Designing a minibinder against a DUF2911 domain-containing protein

Our target is a DUF2911 domain-containing protein from a Chitinophagaceae bacterium: MKNNFKKWTAAAIGLVAVISVQAQAPAWPKIDKSPLDLVYFPNNLPLNKLDAKKPVENVKFRVLYSRPQKNNRTIFGADIVPYGKVWRLGANEATELETFVPVTIGNKKLPAGRYTLYALVNENDWTFIVNKETDIWGAYKYEESKDLVRVKVPVQKIDTPVEALGCKVEKTDKGANLVFAWDTVSAALPISF

Our starting binder has 83 residues: MLEYDIELLTDEQKLAFFERFQYYSGSVPANGEQVDLESLPPELRERLNNPGVALVDPDDPGEFYAVVDVDLVYRFRIRERSR

Predicted complex (target, then binder):
């Protein structure tokens, strides 16, 4: 019993190799498995600024989020995104919405600024939560008292699974829809201005 | 024959884990010896939701932690069945 346990432990963890390299300089960070990405509205900024023939457009808002992959795992209603729990809309840092003009979300007019965007996820609906505290890791220290607005939206099902959490912005007559999708689930937050 | 005890840490337990091991995404934990992930049985890795890092507790060498890229942390033990 003890000998088998020690043998497995040594084999499983590679003790000697890890311990012997403590004198090395710190390595450069590896690329995160859930890399950060940015989405702009209007679409295609800042790339469109390279074209001198196009009108100059100012950014209305942008979204900073991390993009975890499904990696052949069960996503919603399981350990990764449980139902009934506030979710960071990502993997590492909580998703941020930065607006450069005042926007209306739900029934609330919000000044230009930085916000955290959470989702309370249920099987058939999401509640998007705009919160005033930024620079947050996960939702571990989520404070409901700092919520500015909550918007409940229906889930839309997707036939082809989305492997990496995606965020896109679709122009509407009154502003934009901010659309998140992962696996077979999507939800859209209307933003007007 | 190997048996596994696997527990998903609660949010409170995860915060204690992050503080104790000085673990932040993309960093090397300060207080845990890393396990070669490929030395873990494939069926164990799958049950742990395909972790990116695994650690031995320096104060309890029979206790392991598996950290998943979406901030899940599992605590696990490996036993050999006597038969």
């Amino acid at each position: 019993m003890k000998n088998n346990f020690k043998k497995w432990t040594a084999a499983a963890i590679g003790l000697v190799a890890v311990i012997s390299v403590q004198a090395q300089a710190p390595a450069w960070p590896k690329i995160d498995k859930s890399p950060l990405d940015l989405v702009y509205f209007p679409n295609n900024l800042p790339l469109n600024k390279l074209d001198a023939k196009k009108p100059v457009e100012n950014v209305k808002f942008r979204v900073l989020y991390s993009r975890p992959q499904k990696n052949n795992r069960t996503i919603f209603g399981a350990d990764i995104v449980p139902y009934g729990k506030v979710w960071r809309l990502g993997a590492n840092e909580a998703t941020e919405l930065e607006t450069f003009v005042p926007v209306t979300i739900g029934n609330k007019k919000l000044p230009a600024g930085r916000y955290t965007l959470y989702a309370l996820v249920n099987e058939n609906d999401w509640t998007f939560i705009v919160n005033k505290e930024t620079d947050i890791w996960g939702a571990y220290k989520y404070e409901e008292s700092k919520d500015l607005v909550r918007v409940k939206v229906p889930v839309q099902k997707i036939d082809t699974p989305v492997e990496a959490l995606g965020c896109k912005v679709e122009k509407t007559d009154k502003g934009a829809n901010l659309v998140f999708a992962w696996d077979t689930v999507s939800a859209a937050l209307p933003i007007s201005f | 024959m190997l048996e596994y005890d696997i527990e998903l840490l609660t949010d409170e337990q995860k915060l204690a884990f992050f503080e104790r091991f000085q673990y932040y995404s993309g960093s090397v934990p300060a207080n845990g010896e890393q396990v070669d992930l490929e030395s873990l049985p494939p069926e164990l890795r799958e049950r742990l939701n395909n972790p990116g890092v695994a650690l031995v507790d320096p104060d309890d060498p029979g206790e392991f932690y598996a950290v998943v890229d979406v901030d899940l942390v599992y605590r696990f033990r490996i036993r050999e069945r006597s038969r």

The site is built from target loops, which present positive K33, R73 and R88, negative D79, hydrophobic I80, and aromatic W137 and Y140. The binder's first helix lies against target Y140, while its fourth strand and the preceding loop reach target R73, D79, I80 and R88.

Every structure here is a computational prediction, and every outcome is computed from the modelled interface rather than measured. Each step mutates the incumbent, meaning the best design so far. Residues belong to the binder unless identified as the target's.

Consider F18V/S39A/G62A. Does it raise, lower or preserve binding? It lowers predicted binding sharply. F18, in the first helix, rests against target Y140, whereas loop residues S39 and G62 make no steady target contact. The variant cannot be placed reliably on the target. Valine may be too short to replace the ring, but three simultaneous mutations leave the cause open.

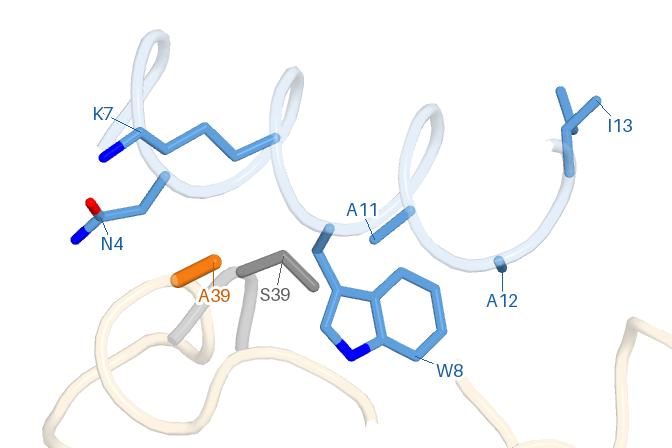
S39A near target K7, W8 and A11, with the old side chain gray, the new one orange and target residues blue. The close-ups each come from a single predicted structure, whose polar contacts are dashed; the discussion ignores those that don't recur across predictions.

Can you say whether the binder attaches better after S25Q/D71M? No, it is predicted to attach less well. Loop residue S25 hydrogen-bonds to target D32 and N92, while glutamine offers only packing. D71, on the fourth strand, forms a salt bridge with target R88 and hydrogen bonds with target W137 and Y140. Uncharged methionine merely grazes target R88 and Y140, and the binder shifts. The lost polar contacts plausibly explain the decline.

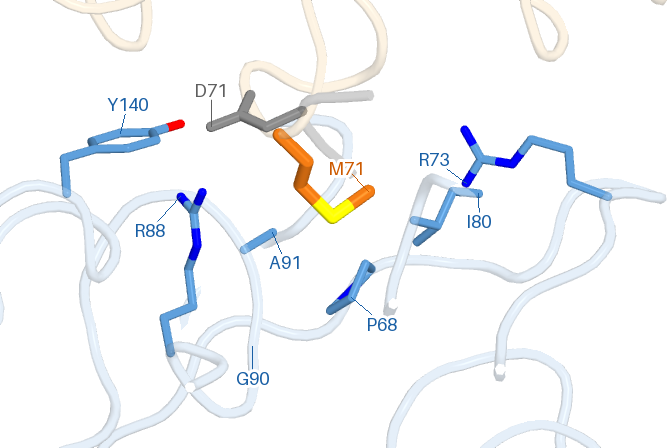
D71M among target I80, R88, A91 and Y140.

Does L8D/S25H/V35M weaken binding? Yes, severely, in the prediction. L8, on the first strand, packs against target D79, so aspartate could bring two negative charges together. Histidine may also fit poorly where the small S25 makes its hydrogen bonds, while loop residue V35 has no steady partner. With no trustworthy model of the new complex, these remain inferences.

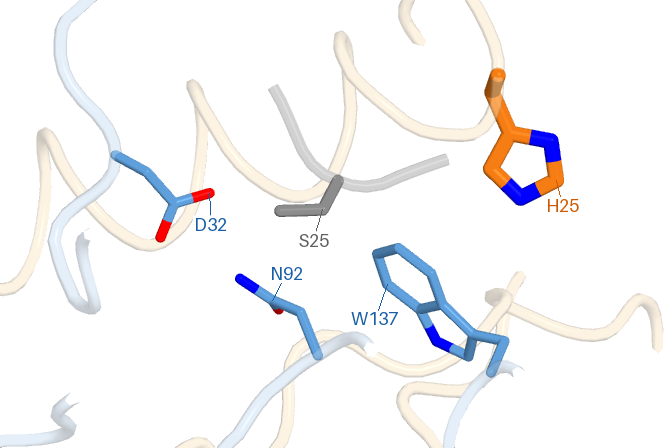
S25H laid onto the earlier design's pose, beside target D32, N92 and W137.

Rank Q34V/N50Q/D69Y against the incumbent: which binds more strongly? The incumbent, by a wide computed margin. All three positions lie in loops. Q34 and N50 only brush the target, but D69 packs against target K33 and forms a salt bridge with target R73. Tyrosine cannot supply that charge, which may be why the variant finds no convincing placement.

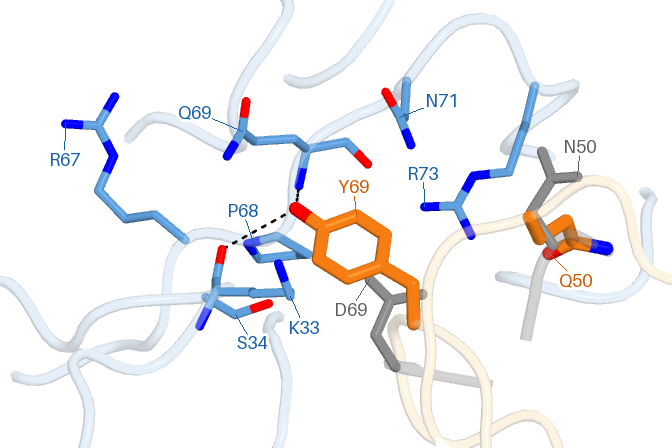
D69Y and N50Q near target K33, N71 and R73.

Would N50F/G52D/E63Y disrupt binding? No, it greatly enhances predicted binding, and all three mutations enter the incumbent. Where N50 hardly reaches target R73, phenylalanine packs against it, a pairing that suits arginine's flat, charged end. On the second strand, G52 has no steady contact, but aspartate forms a salt bridge with target K33. Loop position 63 has no steady partner before or after. The binder shifts, giving up the S25 hydrogen bond to target D32 and V70's packing against target P68. Both new contacts plausibly help, though we cannot divide the credit.

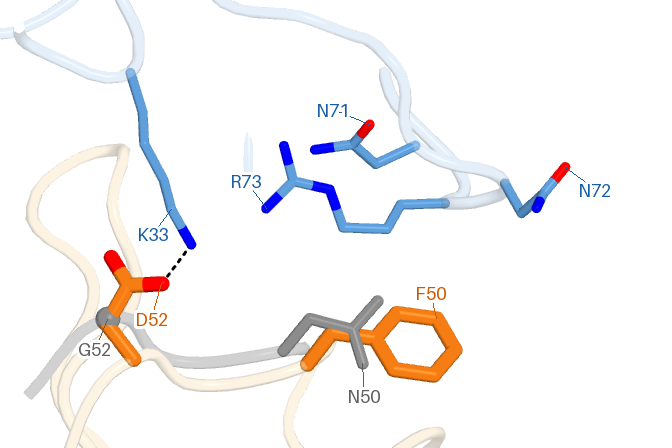
N50F and G52D with target K33, N71, N72 and R73.

Consider F18R/Q22G. Does binding rise, fall or hold? It is predicted to rise, and both mutations are carried forward. F18 lies against target Y140, whereas arginine lies against target W137, perhaps drawn by the attraction between a cation and an aromatic ring. Loop position 22 makes no steady contact either way, though glycine could give the backbone useful freedom. The gain comes despite apparent costs: K14 now sits near the similarly charged target R88, D11 loses its salt bridge to target K85, and D71 loses its backbone hydrogen bond to target Y140. The contacts explain this result only partly.

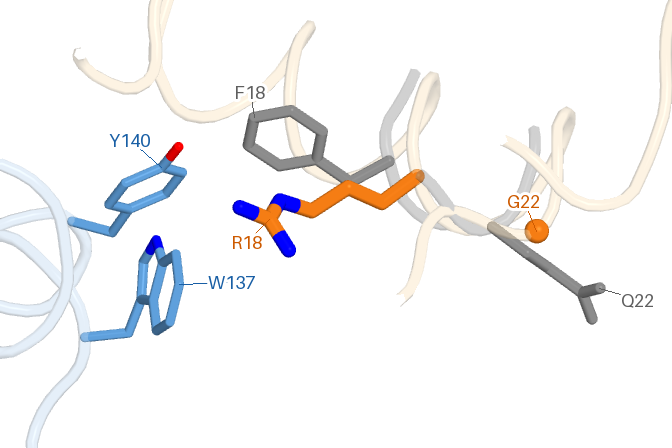
F18R and Q22G with target W137 and Y140.

Would you say the binder attaches better after L15I/F50Y? No, modelled binding is about as before, so the incumbent stays. In the first helix, isoleucine packs against target Y140 just as leucine does. F50 now touches target N72 and R73, and tyrosine retains the arginine contact. Both substitutions conserve their chemical class, which probably explains the tolerance.

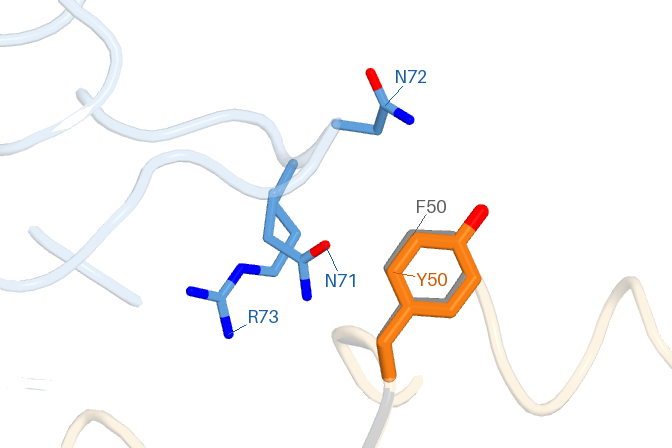
F50Y near target N71, N72 and R73, with the old binder laid onto the new pose.

Does K14F/F50L weaken binding? Yes, the predicted loss is large. Phenylalanine at helix position 14 still packs against target Y140 and removes the positive charge near target R88, but loses lysine's hydrogen bond to that tyrosine. Leucine at 50 leaves target N72 and R73 and only skims target K33, with the binder in a different pose. Beside the previous step, this suggests that position 50 prefers a ring, although K14F could also be responsible.

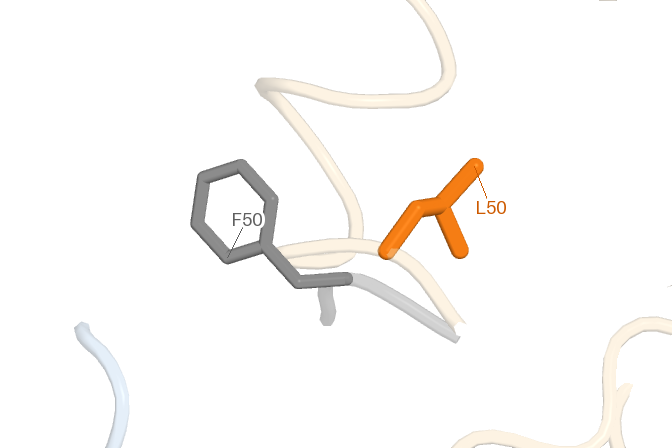
F50L with the old binder laid onto the new pose and no target residue close enough to draw.

Which binds more strongly, D11I/N49W/V70E or the incumbent? The incumbent is predicted to be far stronger. D11, in the first helix, touches target Y140. Loop residues N49 and V70 both pack against target I80, and N49 also makes a backbone hydrogen bond with target R73. Bulky tryptophan might crowd this spot, and glutamate would put charge beside a hydrophobic side chain, but the variant's position is too uncertain to check either idea.

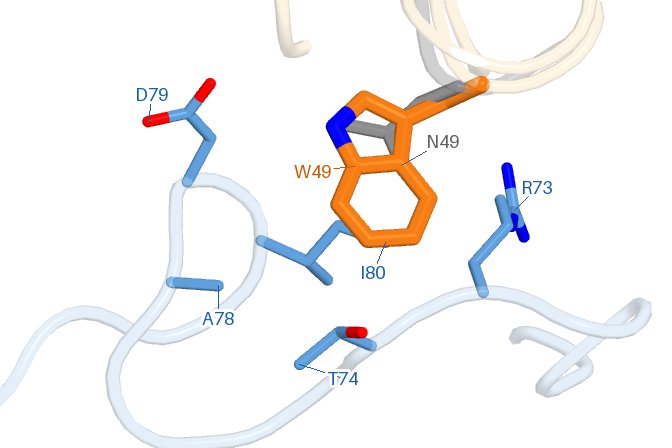
N49W laid onto the earlier design's pose, near target R73, D79 and I80.

Would D11S/D71G disrupt binding? Yes, computed binding falls. Serine keeps position 11 against target Y140, but glycine gives up D71's salt bridge to target R88 and its hydrogen bonds to target W137 and Y140. As the binder shifts, R18 gains packing and a hydrogen bond with target Y140, while K14 loses its own bond there. That exchange apparently cannot replace the aspartate's network.

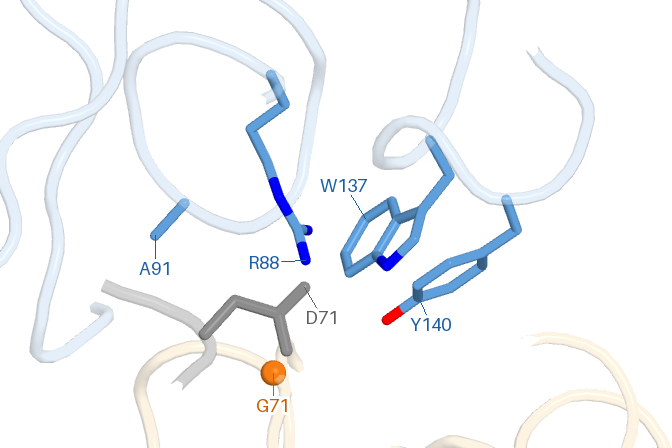
D71G with target R88, A91, W137 and Y140.

Now take D11Y/L15Q/R18K, all in the first helix. Does it raise, lower or preserve binding? It lowers predicted binding a great deal. Tyrosine at 11 still meets target Y140, but glutamine at 15 loses leucine's contact with that ring, and lysine at 18 scarcely reaches target W137. The binder shifts, restoring D71's backbone hydrogen bond and separating K14 from target R88, yet the lost packing seems to matter more. Positive charge alone may not be enough at 18.

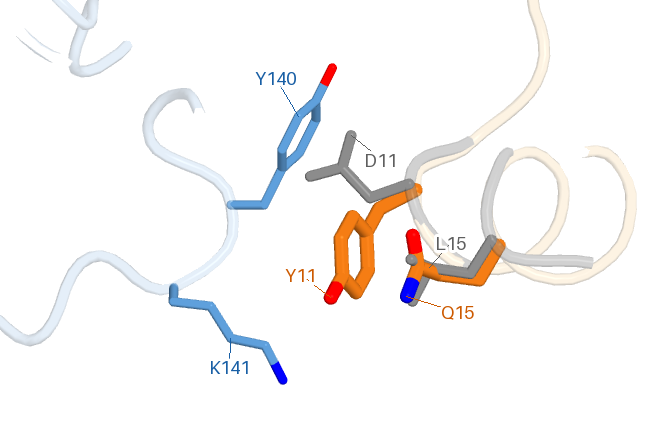
D11Y and L15Q near target Y140 and K141, with the old binder laid onto the new pose.

Can you tell whether N49K/F50E/Y74A makes the binder attach better? No, it is expected to attach far less well, and no dependable pose emerges. N49 and F50 both lie against target R73, where lysine could be repelled and glutamate, despite its complementary charge, offers no ring. Alanine also removes the fourth-strand side chain that packs against and hydrogen-bonds to target D79. Any of these could contribute.

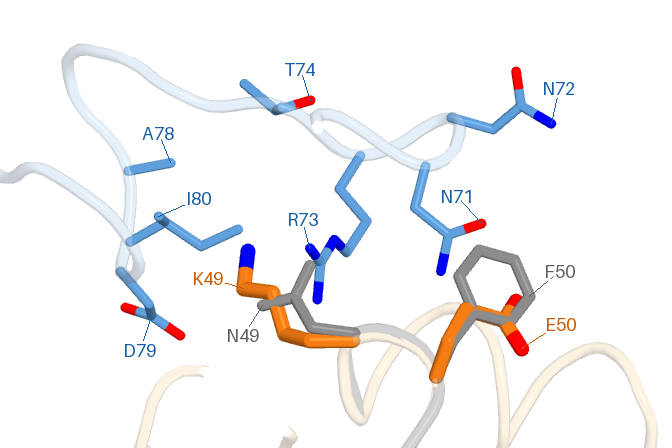
N49K and F50E laid onto the earlier design's pose, near target N72, R73 and I80.

Does D69Y/V70W weaken binding? Yes, modelled binding drops steeply. Tyrosine keeps the packing against target K33 but loses the salt bridge to target R73. Tryptophan trades valine's contact with target I80 for packing against target A91 and a backbone hydrogen bond with target R88. Y23, G26 and F50 gain contacts, but D71 loses its packing against target R88 and its hydrogen bond to target W137. The new contacts appear to be poor substitutes for those displaced.

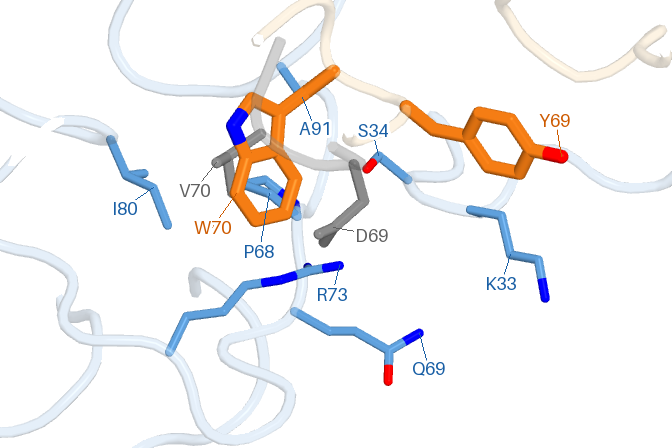
V70W and D69Y near target K33, R73, I80 and A91, with the old binder laid onto the new pose.

Rank K14V/R18H/L72H against the incumbent: which holds the target more tightly? The prediction strongly favors the incumbent and leaves the variant's placement unresolved. The shorter helix side chains may lose K14's hydrogen bond to target Y140 and R18's packing against target W137. On the fourth strand, L72 lies against target D79 and I80, where the more polar histidine may fit less well.

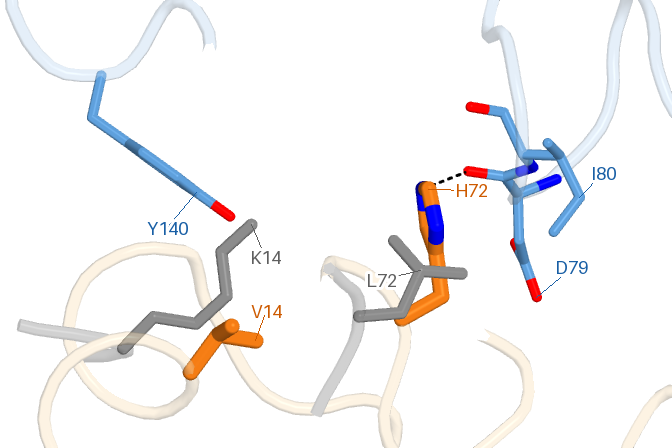
L72H and K14V with target D79, I80 and Y140.

Would D69T/L72E disrupt binding? Yes, predicted binding is badly disrupted, with no reliable arrangement of the two proteins. Threonine lacks the charge that pairs D69 with target R73, while glutamate at 72 would face acidic D79 and hydrophobic I80 on the target. The binder's net charge is unchanged, which suggests that where a charge sits matters.

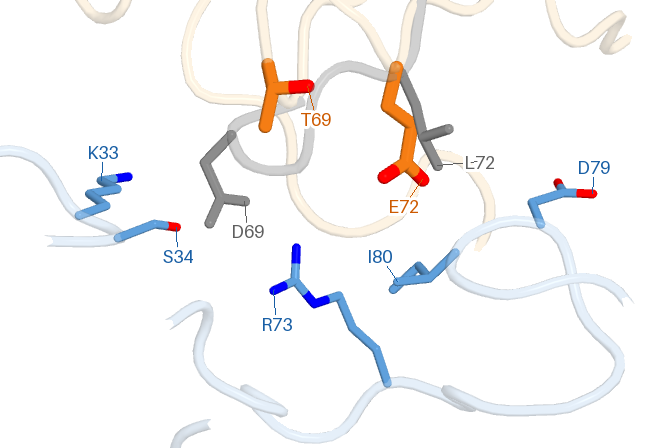
D69T and L72E laid onto the earlier design's pose, near target K33, R73, D79 and I80.

Consider F50Y/D71L. Is binding raised, lowered or preserved? It is much lower in the prediction. Tyrosine exchanges F50's packing for a backbone hydrogen bond with target R73. Leucine abandons D71's polar network and settles against target I80 and A91. The binder shifts, D52 replaces D69 in the salt bridge to target R73, and K14 loses its hydrogen bond. Since F50Y is tolerated alongside L15I, D71L is the likelier cause, though it is not tested alone.

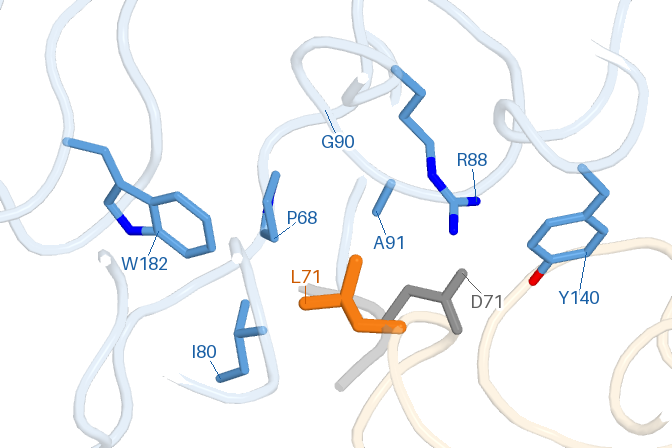
D71L among target I80, R88, A91 and Y140.

Does K14V/N49E weaken binding? Yes, by a large computed margin. Valine loses K14's hydrogen bond and only brushes target Y140. Glutamate might seem a natural partner for target R73, yet it hardly touches that residue, and N49's backbone hydrogen bond and packing disappear as the binder adopts a different pose. Fit may count for more than charge here, though the two mutations cannot be separated.

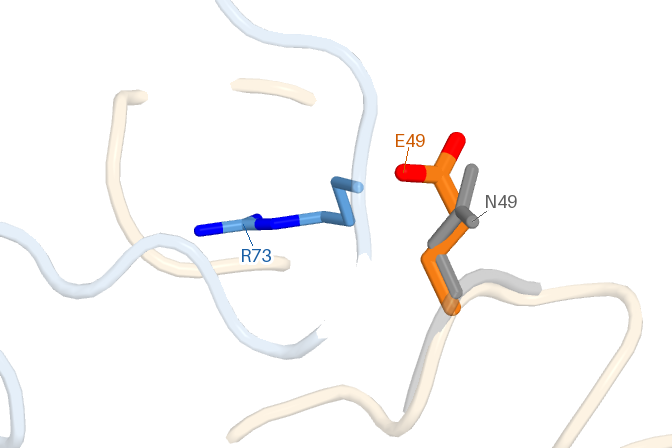
N49E beside target R73, with the old binder laid onto the new pose.

The best design carries F18R/Q22G/N50F/G52D/E63Y and is predicted to bind far better than the start, with a confidently modelled interface: MLEYDIELLTDEQKLAFRERFGYYSGSVPANGEQVDLESLPPELRERLNFPDVALVDPDDPGYFYAVVDVDLVYRFRIRERSR

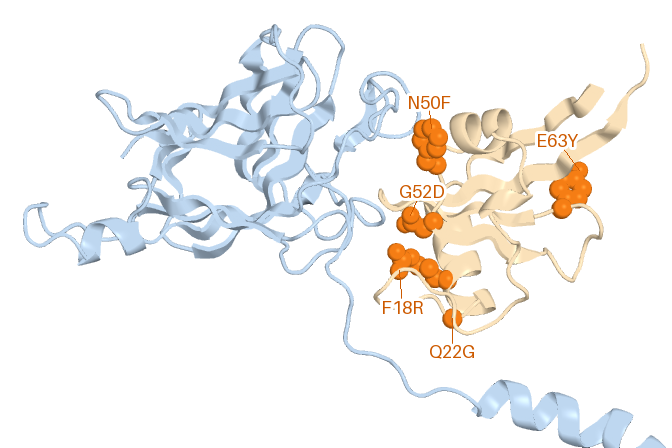
The whole final complex, with the target pale blue, the binder pale orange and side chains that differ from the start as orange spheres.

So what does this target want from a binder? The predictions favor aspartates facing its positive residues: D52 with target K33, D69 with target R73, and D71 with target R88. D71 also hydrogen-bonds to target W137 and Y140. Around target R73, they favor asparagine at 49 and an aromatic ring at 50. Against target I80, they favor the modest hydrophobic side chains V70 and L72, with L8 and the hydrogen-bonding Y74 meeting target D79.

In the first helix, the favored pattern is arginine at 18 against target W137, with D11, K14 and a hydrophobic leucine or isoleucine at 15 around target Y140. K14 looks worth keeping despite its nearness to target R88, since every variant replacing it fares far worse.

The predictions argue against removing the charge at 69 or 71, putting acids at 8, 70 or 72, introducing tryptophan at 49 or 70, and trading the packing at 49 or 50 for a seemingly complementary charge. Because every step combines mutations, these preferences are inferred from groups of changes, and they are firmest where several variants agree.